# Side chains at the interface of a minibinder and a Spiroplasma protein

The target was a NusB/RsmB/TIM44 domain-containing protein from Spiroplasma, possibly a single domain of it, and the binder was an 80-residue minibinder.

Target sequence: MTQREIRIDIINLLYRHFVLNNSISQTKQESFDFSQSVRTEEEINKVIQILDHLEQIIADINQNLKPGWVFERLSNYHKAVLVYSVYEIKELHTSRAIVINEALEIVKKYGEDEDYSYLNKVLDQV

Starting binder: MEDLRRRAVELLRRLFREFGGLSEEEEEEIIEQIEDFSLRQLEELIKLLNAVEESDDPRYYFREVKFLIAMNADEARRRR

Predicted starting complex, target first:
Amino acid sequence: MTQREIRIDIINLLYRHFVLNNSISQTKQESFDFSQSVRTEEEINKVIQILDHLEQIIADINQNLKPGWVFERLSNYHKAVLVYSVYEIKELHTSRAIVINEALEIVKKYGEDEDYSYLNKVLDQV
Amino acid sequence: MEDLRRRAVELLRRLFREFGGLSEEEEEEIIEQIEDFSLRQLEELIKLLNAVEESDDPRYYFREVKFLIAMNADEARRRR
């Protein structure tokens, strides 16, 4: 799998976490469920690291939203993209320029017709 | 599994009538996308469909239903 494909797969798993109100435990269990998809050890480890730091990742996002905006009220797909992107910047140390470009391309291709312009600003400041 | 698929289709058609905004072609495309869903995908879809009926913001959740269906269909295509 390419890095783009890994990002999309994990973003989709995170989207399901948010939209279905799954517990951390349920989302971890989904990451191990090979009946649905075959994930590498590397990809599963990334999911675990994200979920272990999820509260801090959300806090970092919240601190960089516009006044009056809160993470909880963002679209669920934007939540998932932001969470993975912040993880990549802070824990994997992928260059900010690459992460922002990937996040915007993924949202443009797979996101609904929602204003995603704010994602650039948030990711540039985290 | 076939009972879950039939229930999901029934709930979707009810929501299409209630909210509108989609052409018949768009509605049929959405229904067609769930024909290949796994048991887990159908269970997730039904969970979200029920949340639409229970919600005080059902139009918001109906958009989430459409998105979940499209996402799962795209994942299935990429796995083939």
């Amino acid at each position: 799998m390419t890095q783009r494909e890994i990002r999309i797969d994990i973003i989709n798993l995170l989207y399901r976490h948010f939209v279905l109100n799954n517990s951390i435990s349920q989302t971890k269990q989904e990451s191990f469920d090979f009946s649905q998809s075959v994930r590498t050890e590397e990809e599963i480890n990334k999911v675990i690291q994200i979920l272990d730091h999820l509260e801090q990742i959300i806090a970092d996002i919240n601190q960089n939203l516009k006044p009056g905006w809160v993470f909880e009220r963002l679209s669920n797909y934007h939540k998932a993209v932001l969470v993975y992107s912040v993880y990549e910047i802070k824990e994997l140390h992928t260059s900010r320029a690459i992460v922002i470009n990937e996040a915007l391309e993924i949202v443009k291709k797979y996101g609904e017709d929602e204003d995603y312009s704010y994602l650039n600003k948030v990711l540039d400041q985290v | 599994m076939e009972d879950l698929r039939r229930r999901a289709v029934e709930l979707l058609r009810r929501l299409f009538r209630e909210f509108g905004g989609l052409s018949e072609e768009e509605e049929e495309e959405i229904i067609e996308q769930i024909e290949d869903f796994s048991l887990r995908q159908l269970e997730e879809l039904i969970k979200l469909l029920n949340a639409v009926e229970e919600s005080d913001d059902p139009r918001y959740y109906f958009r989430e239903v459409k998105f979940l269906i499209a996402m799962n269909a795209d994942e299935a295509r990429r796995r083939r």

The site was mostly helical. Binder helix 4 lay across target N12, Y15, R16 and V19 and reached N76, Y77, Y110 and the loop from G111 to E114. Binder helix 3 and the loop before it met target V19, L20, E30 and Q36.

All structures and effects on binding were computed, and none was measured. Every mutation was in the binder, and each mutant was built from the best design so far and compared with it.

## 1. E44F

E44, in helix 3, packed against target L20 and lay near the like charge of target E30. Consider a phenylalanine here: predicted affinity fell sharply. The mutant could not be placed on the target with confidence, so no contacts explained the loss. Trading an apparent repulsion for a hydrophobic ring had not helped.

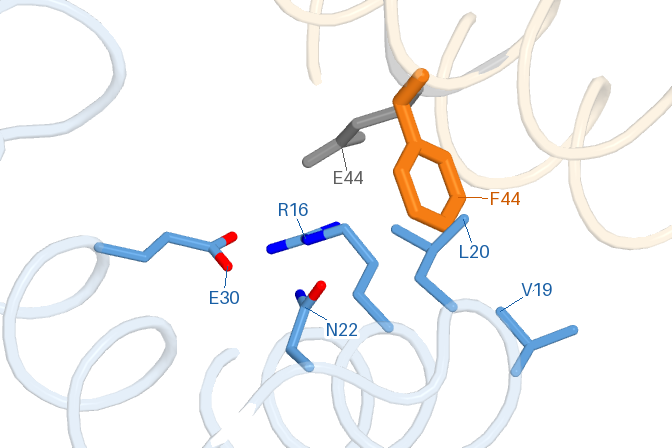
E44F laid onto the earlier pose near target R16, L20 and E30, with the old side chain gray, the new one orange and target residues blue. In every panel, a dashed line is a polar contact in that particular model; the text goes by what most predictions agree on, which may be fewer bonds.

## 2. E64K

E64, in helix 4, hydrogen-bonded to target Y15 and N76 and packed against V19. After E64K, predicted binding was greatly reduced, and no reliable pose emerged. A carboxylate accepts hydrogen bonds whereas lysine's ammonium group donates them, so the swap probably disrupted this polar network.

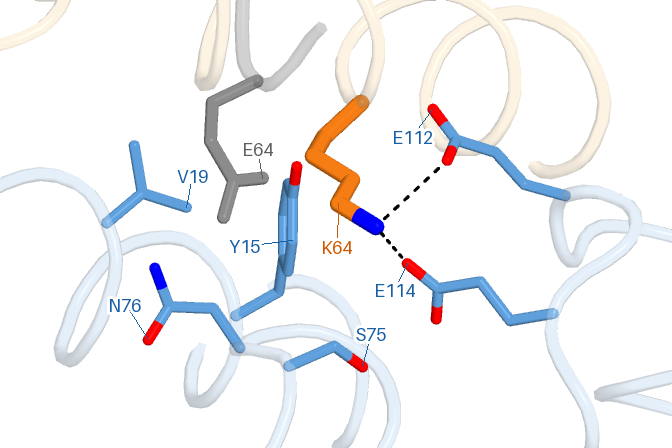
E64K beside target Y15, V19 and N76.

## 3. F67L/M71S

In helix 4, F67 rested against target Y15, Y77, Y110, G111 and E112, and M71 against target N12, Y15 and R16. The double mutant was predicted to be the weaker binder. L67 kept only Y15 and Y110, while S71 left Y15, stayed on N12 and hydrogen-bonded to R16. New polar contacts, including a salt bridge from binder K66 to target E112, apparently did not repay the lost packing, though neither mutation could be blamed individually.

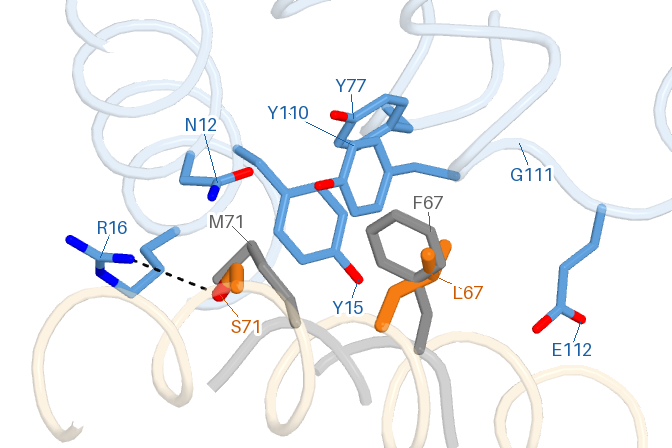
F67L/M71S among target N12, Y15, R16, Y77 and Y110.

## 4. A76V

A76, in helix 4, had no consistent contact with the target. With valine there, computed affinity was lower. V76 made no lasting contact either, and neighbouring binder E75 stopped packing on target N12. Valine suits a helix less well than alanine, but the contacts offered no clear explanation.

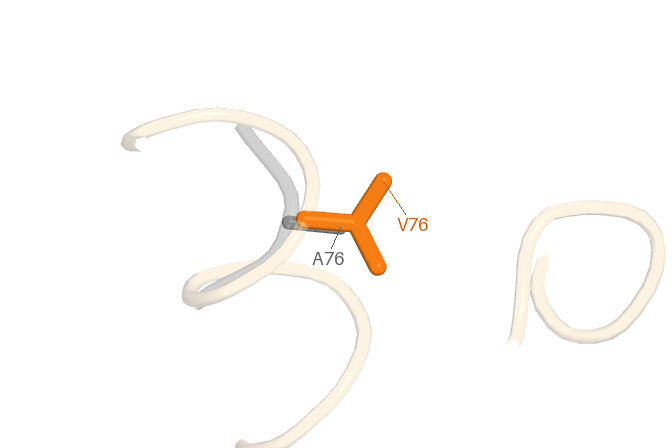
A76V, with no target residue close enough to draw.

## 5. E44F/N72Q

E44 lay against target L20, near E30, and N72 in helix 4 only grazed target R16. For predicted binding, this pair was strongly detrimental, and the complex had no dependable pose. E44F had done the same alone, so the longer amide at 72 evidently failed to rescue it.

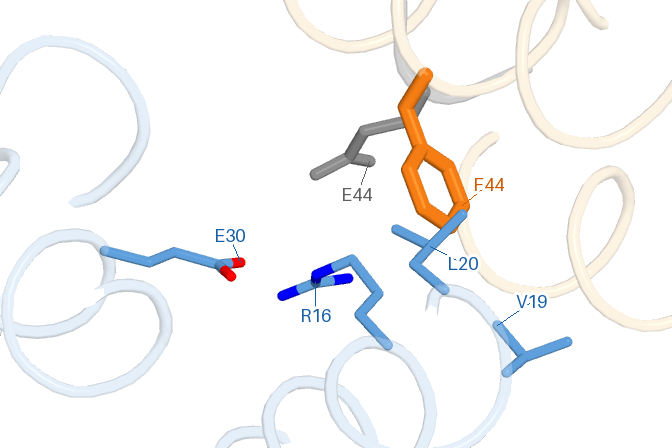
E44F from the double mutant, laid onto the earlier pose near target R16, L20 and E30.

## 6. D74F/R78Y

Both residues sat in helix 4 at the edge of the site, D74 brushing target Y110 and R78 brushing I8, N12 and Y110. Their replacement caused a large drop in modelled target engagement. F74 found no steady partner, Y78 packed and hydrogen-bonded with target E5, and binder E75 lost its packing on target N12. Exchanging two charges for rings may have left nonpolar surface exposed with little to cover it.

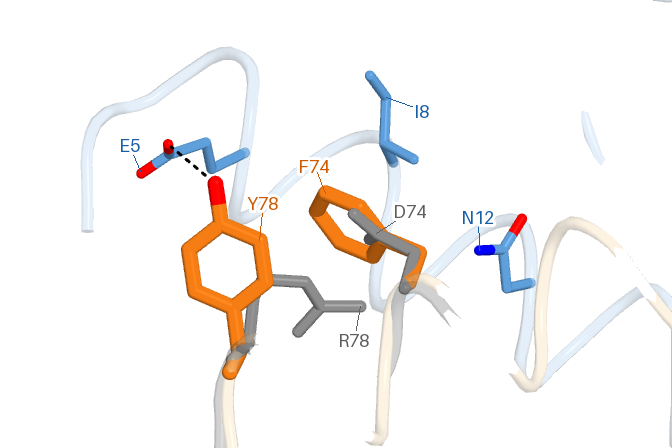
D74F/R78Y near target E5, I8 and N12, with the old binder laid onto the new pose.

## 7. R40Q/R63K

R40, in helix 3, formed a salt bridge with target E30 and hydrogen-bonded to Q36, but lay near the positive target R16. R63, in helix 4, formed a salt bridge with target E114. With both replaced, predicted affinity was lowered. Q40 kept only packing on Q36, and K63 hardly reached E114, although binder N72 gained a hydrogen bond to target R16. The lost ion pairs were a plausible cause, but this mutant could not show which mutation mattered.

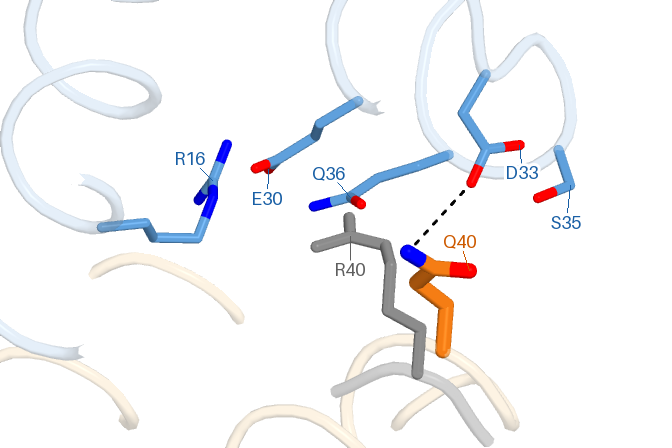
R40Q from the double mutant, near target R16, E30 and Q36.

## 8. L68M/E75A

In helix 4, L68 lightly touched target Y15 and R16. E75 formed a salt bridge with target R16 and packed and hydrogen-bonded with N12, close to the like charge of D9. After these mutations, computed binding was far weaker, and the pose was uncertain. Alanine can make neither of the glutamate's polar bonds, a likely cost, though L68M may have contributed.

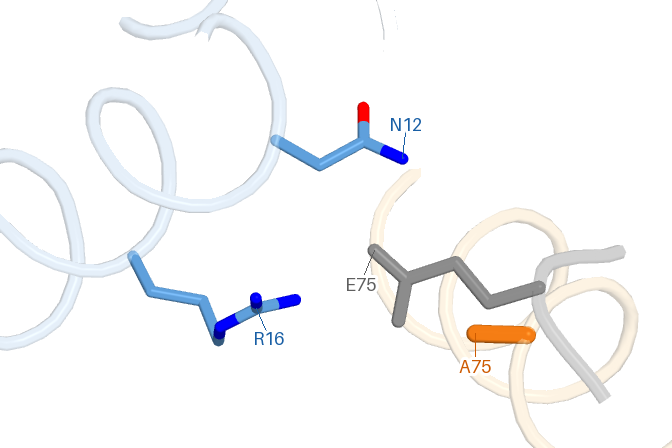
E75A from the double mutant, laid onto the earlier pose beside target N12 and R16.

## 9. S38I

S38, in the loop before helix 3, hydrogen-bonded to target Q36. The isoleucine mutant was predicted to be much the weaker binder and had no trustworthy pose. Isoleucine's side chain cannot hydrogen-bond. Small polar residues also often cap the start of a helix, so the binder's own shape may have suffered.

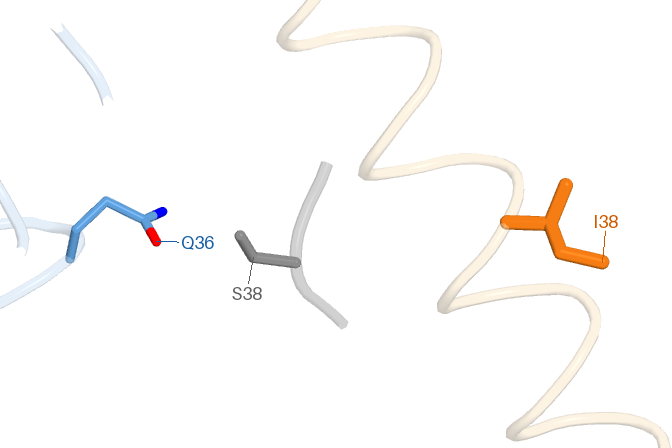
S38I laid onto the earlier pose beside target Q36.

## 10. E75S

E75, which bonded to target N12 and R16, was now changed alone. Computed affinity was much lower, and no convincing pose was found. Serine is polar but short and uncharged. Together with mutant 8, this suggested that the glutamate's reach and its pairing with R16 outweighed any repulsion from target D9.

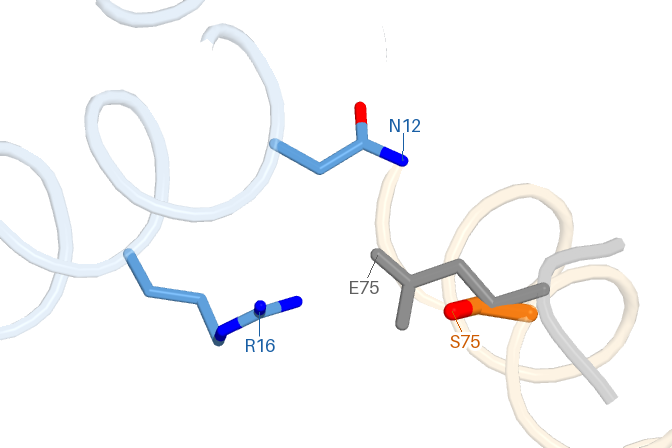
E75S laid onto the earlier pose beside target N12 and R16.

## 11. F67N

F67 covered target Y15, Y77 and Y110 and the loop at G111 and E112. As far as predicted binding went, asparagine was detrimental. N67 packed only on E112, while binder M71 traded target R16 for Y77. Like leucine earlier, the smaller side chain covered less of the tyrosine cluster, suggesting that this surface suited a broad aromatic ring.

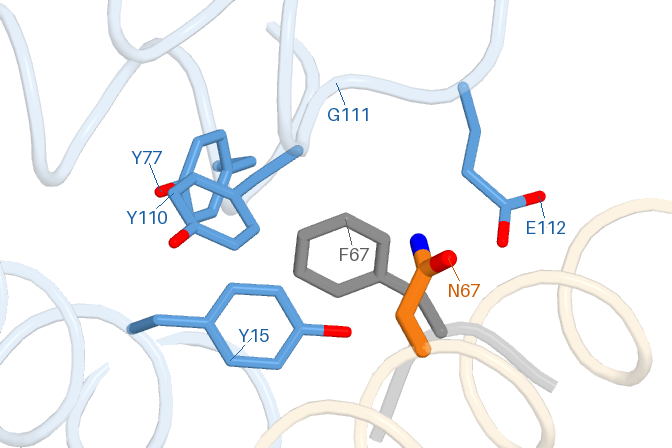
F67N among target Y15, Y77, Y110 and E112.

## 12. S38D/A51I

S38 hydrogen-bonded to target Q36, while A51, in helix 3, had no regular contact with the target. Together the mutations improved modelled target engagement, and this mutant became the best design so far.

D38 kept the bond to Q36, which isoleucine could not have made. I51 reached target L20, and binder L48 moved from target V19 to join it. Binder E44 gained packing and a salt bridge with target R16, while binder K47 lost its bond to the target L20 backbone and binder E75 its packing on target N12. Better burial of L20 and the new ion pair probably helped, but credit could not be divided between the mutations.

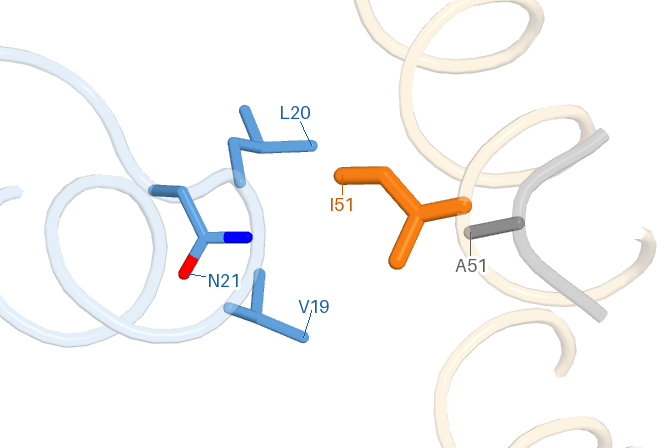
A51I from the double mutant, beside target V19, L20 and N21.

## 13. E64R/N72R

In the design carrying S38D/A51I, E64 hydrogen-bonded to target Y15 and N76, and N72 to target R16. With arginine at both positions, predicted affinity dropped steeply, leaving no reliable pose. The result echoed E64K, again suggesting that position 64 needed an acceptor. R72 might also have repelled R16, but its share was unknown.

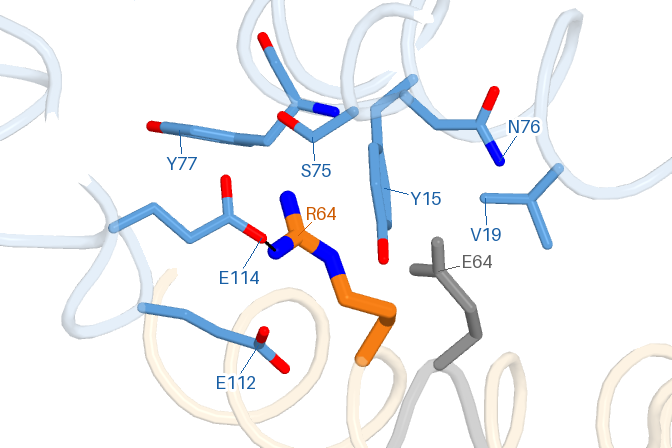
E64R from the double mutant, near target Y15, V19 and N76.

## 14. R40Q

R40 now formed a salt bridge with target D33 and packed and hydrogen-bonded with Q36, still close to the like charge of target R16. After R40Q alone, predicted binding improved, and the mutation was carried forward with S38D/A51I.

Q40 only skimmed target E30, D33, S35 and Q36, and binder E44 lost its packing on R16 but kept the salt bridge. Removing a positive charge near R16 may have been worth more than the lost bonds. The decline in mutant 7 could therefore have come from R63K, or from the different background.

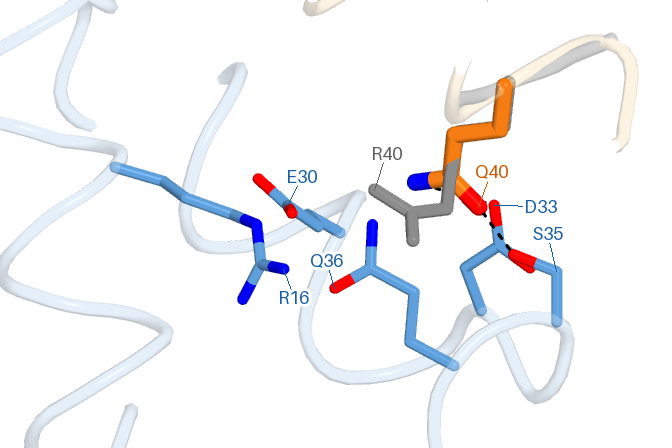
R40Q near target R16, E30, D33 and Q36.

## 15. E44F

By this stage E44 had a salt bridge with target R16 as well as its packing on L20. The E44F mutant was again predicted to be far the weaker binder. F44 packed against target Y15, R16, V19 and L20, but the pose shifted. Binder L48 and I51 came off target L20, and binder K47 lost a hydrogen bond to target N22.

The ring seemed to gain contacts at its neighbours' expense. Since E44F had also done badly before the salt bridge appeared, bulk was probably part of the problem.

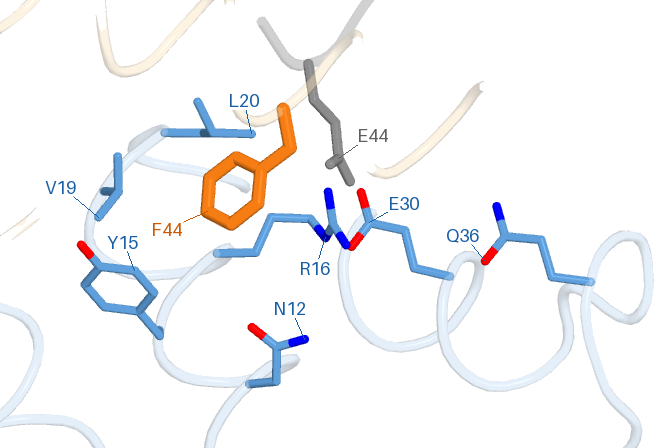
E44F among target Y15, R16, V19 and L20.

## 16. E44F/M71I

E44 paired with target R16, and M71 lay against target N12, Y15 and Y77. With both mutated, computed affinity was lower than that of the best design so far, though the loss was milder than for E44F alone. The pose shifted, with F44 on the same target residues as before and I71 on target I8, N12 and Y110. Binder L48 left target L20 for V19, but binder I51 held on to L20, which perhaps softened the loss.

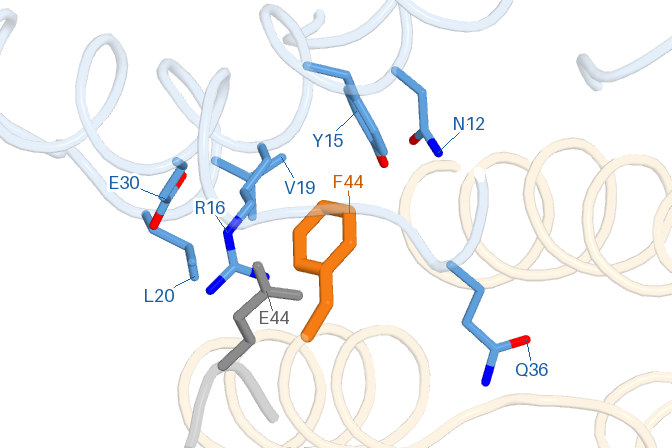
E44F from the double mutant, among target Y15, R16, V19 and L20.

## 17. M71I

M71, packed against target N12, Y15 and Y77, was next changed alone. For predicted binding, isoleucine was strongly detrimental. I71 kept N12 and Y15 but no longer reached Y77. A shorter, branched side chain probably fitted less well than flexible methionine. The milder result in mutant 16, with its shifted pose, showed that these predicted effects did not simply add.

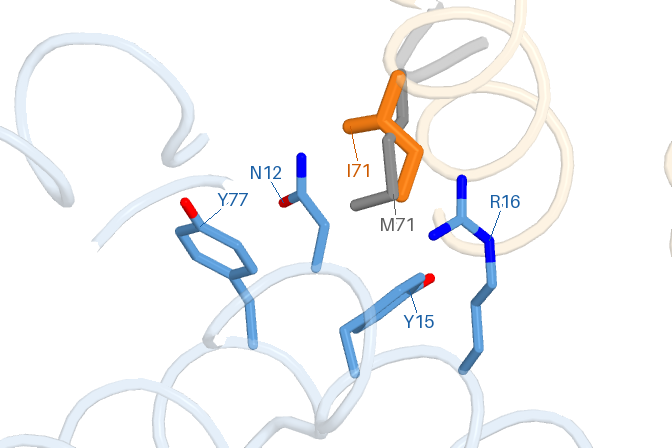
M71I beside target N12, Y15, R16 and Y77.

## 18. P58K

P58, in helix 4, made no sustained contact with the target. Replacing it with lysine reduced modelled target engagement. K58 stayed out of the interface too, while binder M71 lost its packing on target Y77. Proline may have helped set the start of the helix, an indirect effect that the contacts could not confirm.

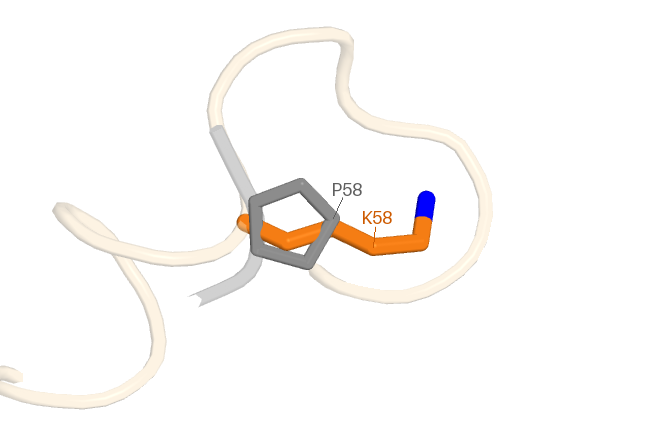
P58K, with no target residue within drawing distance.

## 19. P58K/R59E

Neither P58 nor its neighbour R59 touched the target consistently. With both changed, and the binder's net charge preserved, predicted affinity was lowered again. The new residues found no steady partners, and binder L48 gained packing on target V19. The contacts did not explain the loss, though both mutants lacking the proline had fared worse.

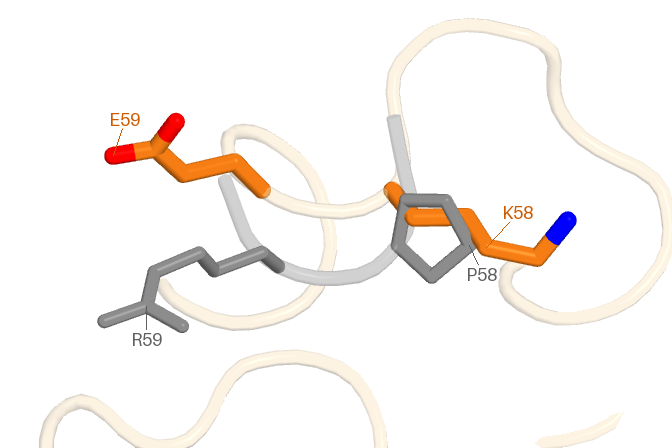
P58K/R59E, with no target residue near enough to appear.

## The final design

The best design overall was mutant 14, carrying S38D/R40Q/A51I. It was predicted to bind far better than the starting design, and its interface was modelled with confidence.

Final binder: MEDLRRRAVELLRRLFREFGGLSEEEEEEIIEQIEDFDLQQLEELIKLLNIVEESDDPRYYFREVKFLIAMNADEARRRR

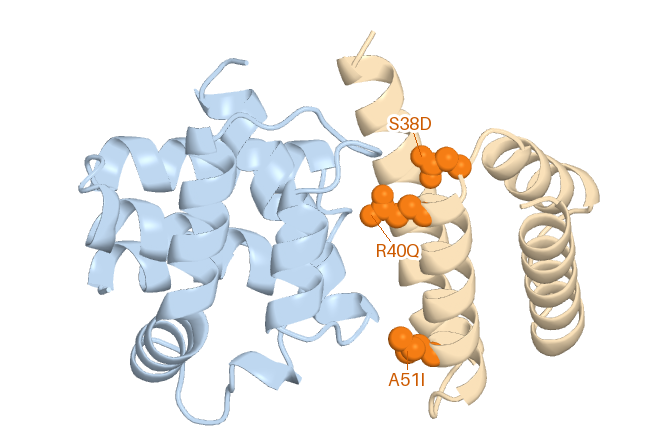
The final complex, with the target pale blue, the binder pale orange and the side chains changed from the start as orange spheres.

## What this target wanted from a binder

On binder helix 4, the predictions favored an aromatic ring at 67 over target Y15, Y77 and Y110, with a long, flexible methionine beside it at 71. They favored glutamate at 64, bonding to target Y15 and N76, and at 75, bonding to target N12 and R16. Arginine at 63 paired with target E114, though it was never changed alone.

On helix 3, they favored a design with L48 and I51 against target L20 and glutamate at 44 paired with target R16. Position 38 did best with a small polar or acidic residue, and position 40, in the later background, with neutral glutamine. Target R16 thus ended up flanked by acids, without the binder's arginine at 40 nearby.

The predictions disfavored a positive charge at 64, short neutral residues at 75, smaller side chains at 67, isoleucine at 38 or 71, phenylalanine at 44, and rings at 74 and 78 together. They also favored keeping P58 and A76, even though neither made steady contact with the target.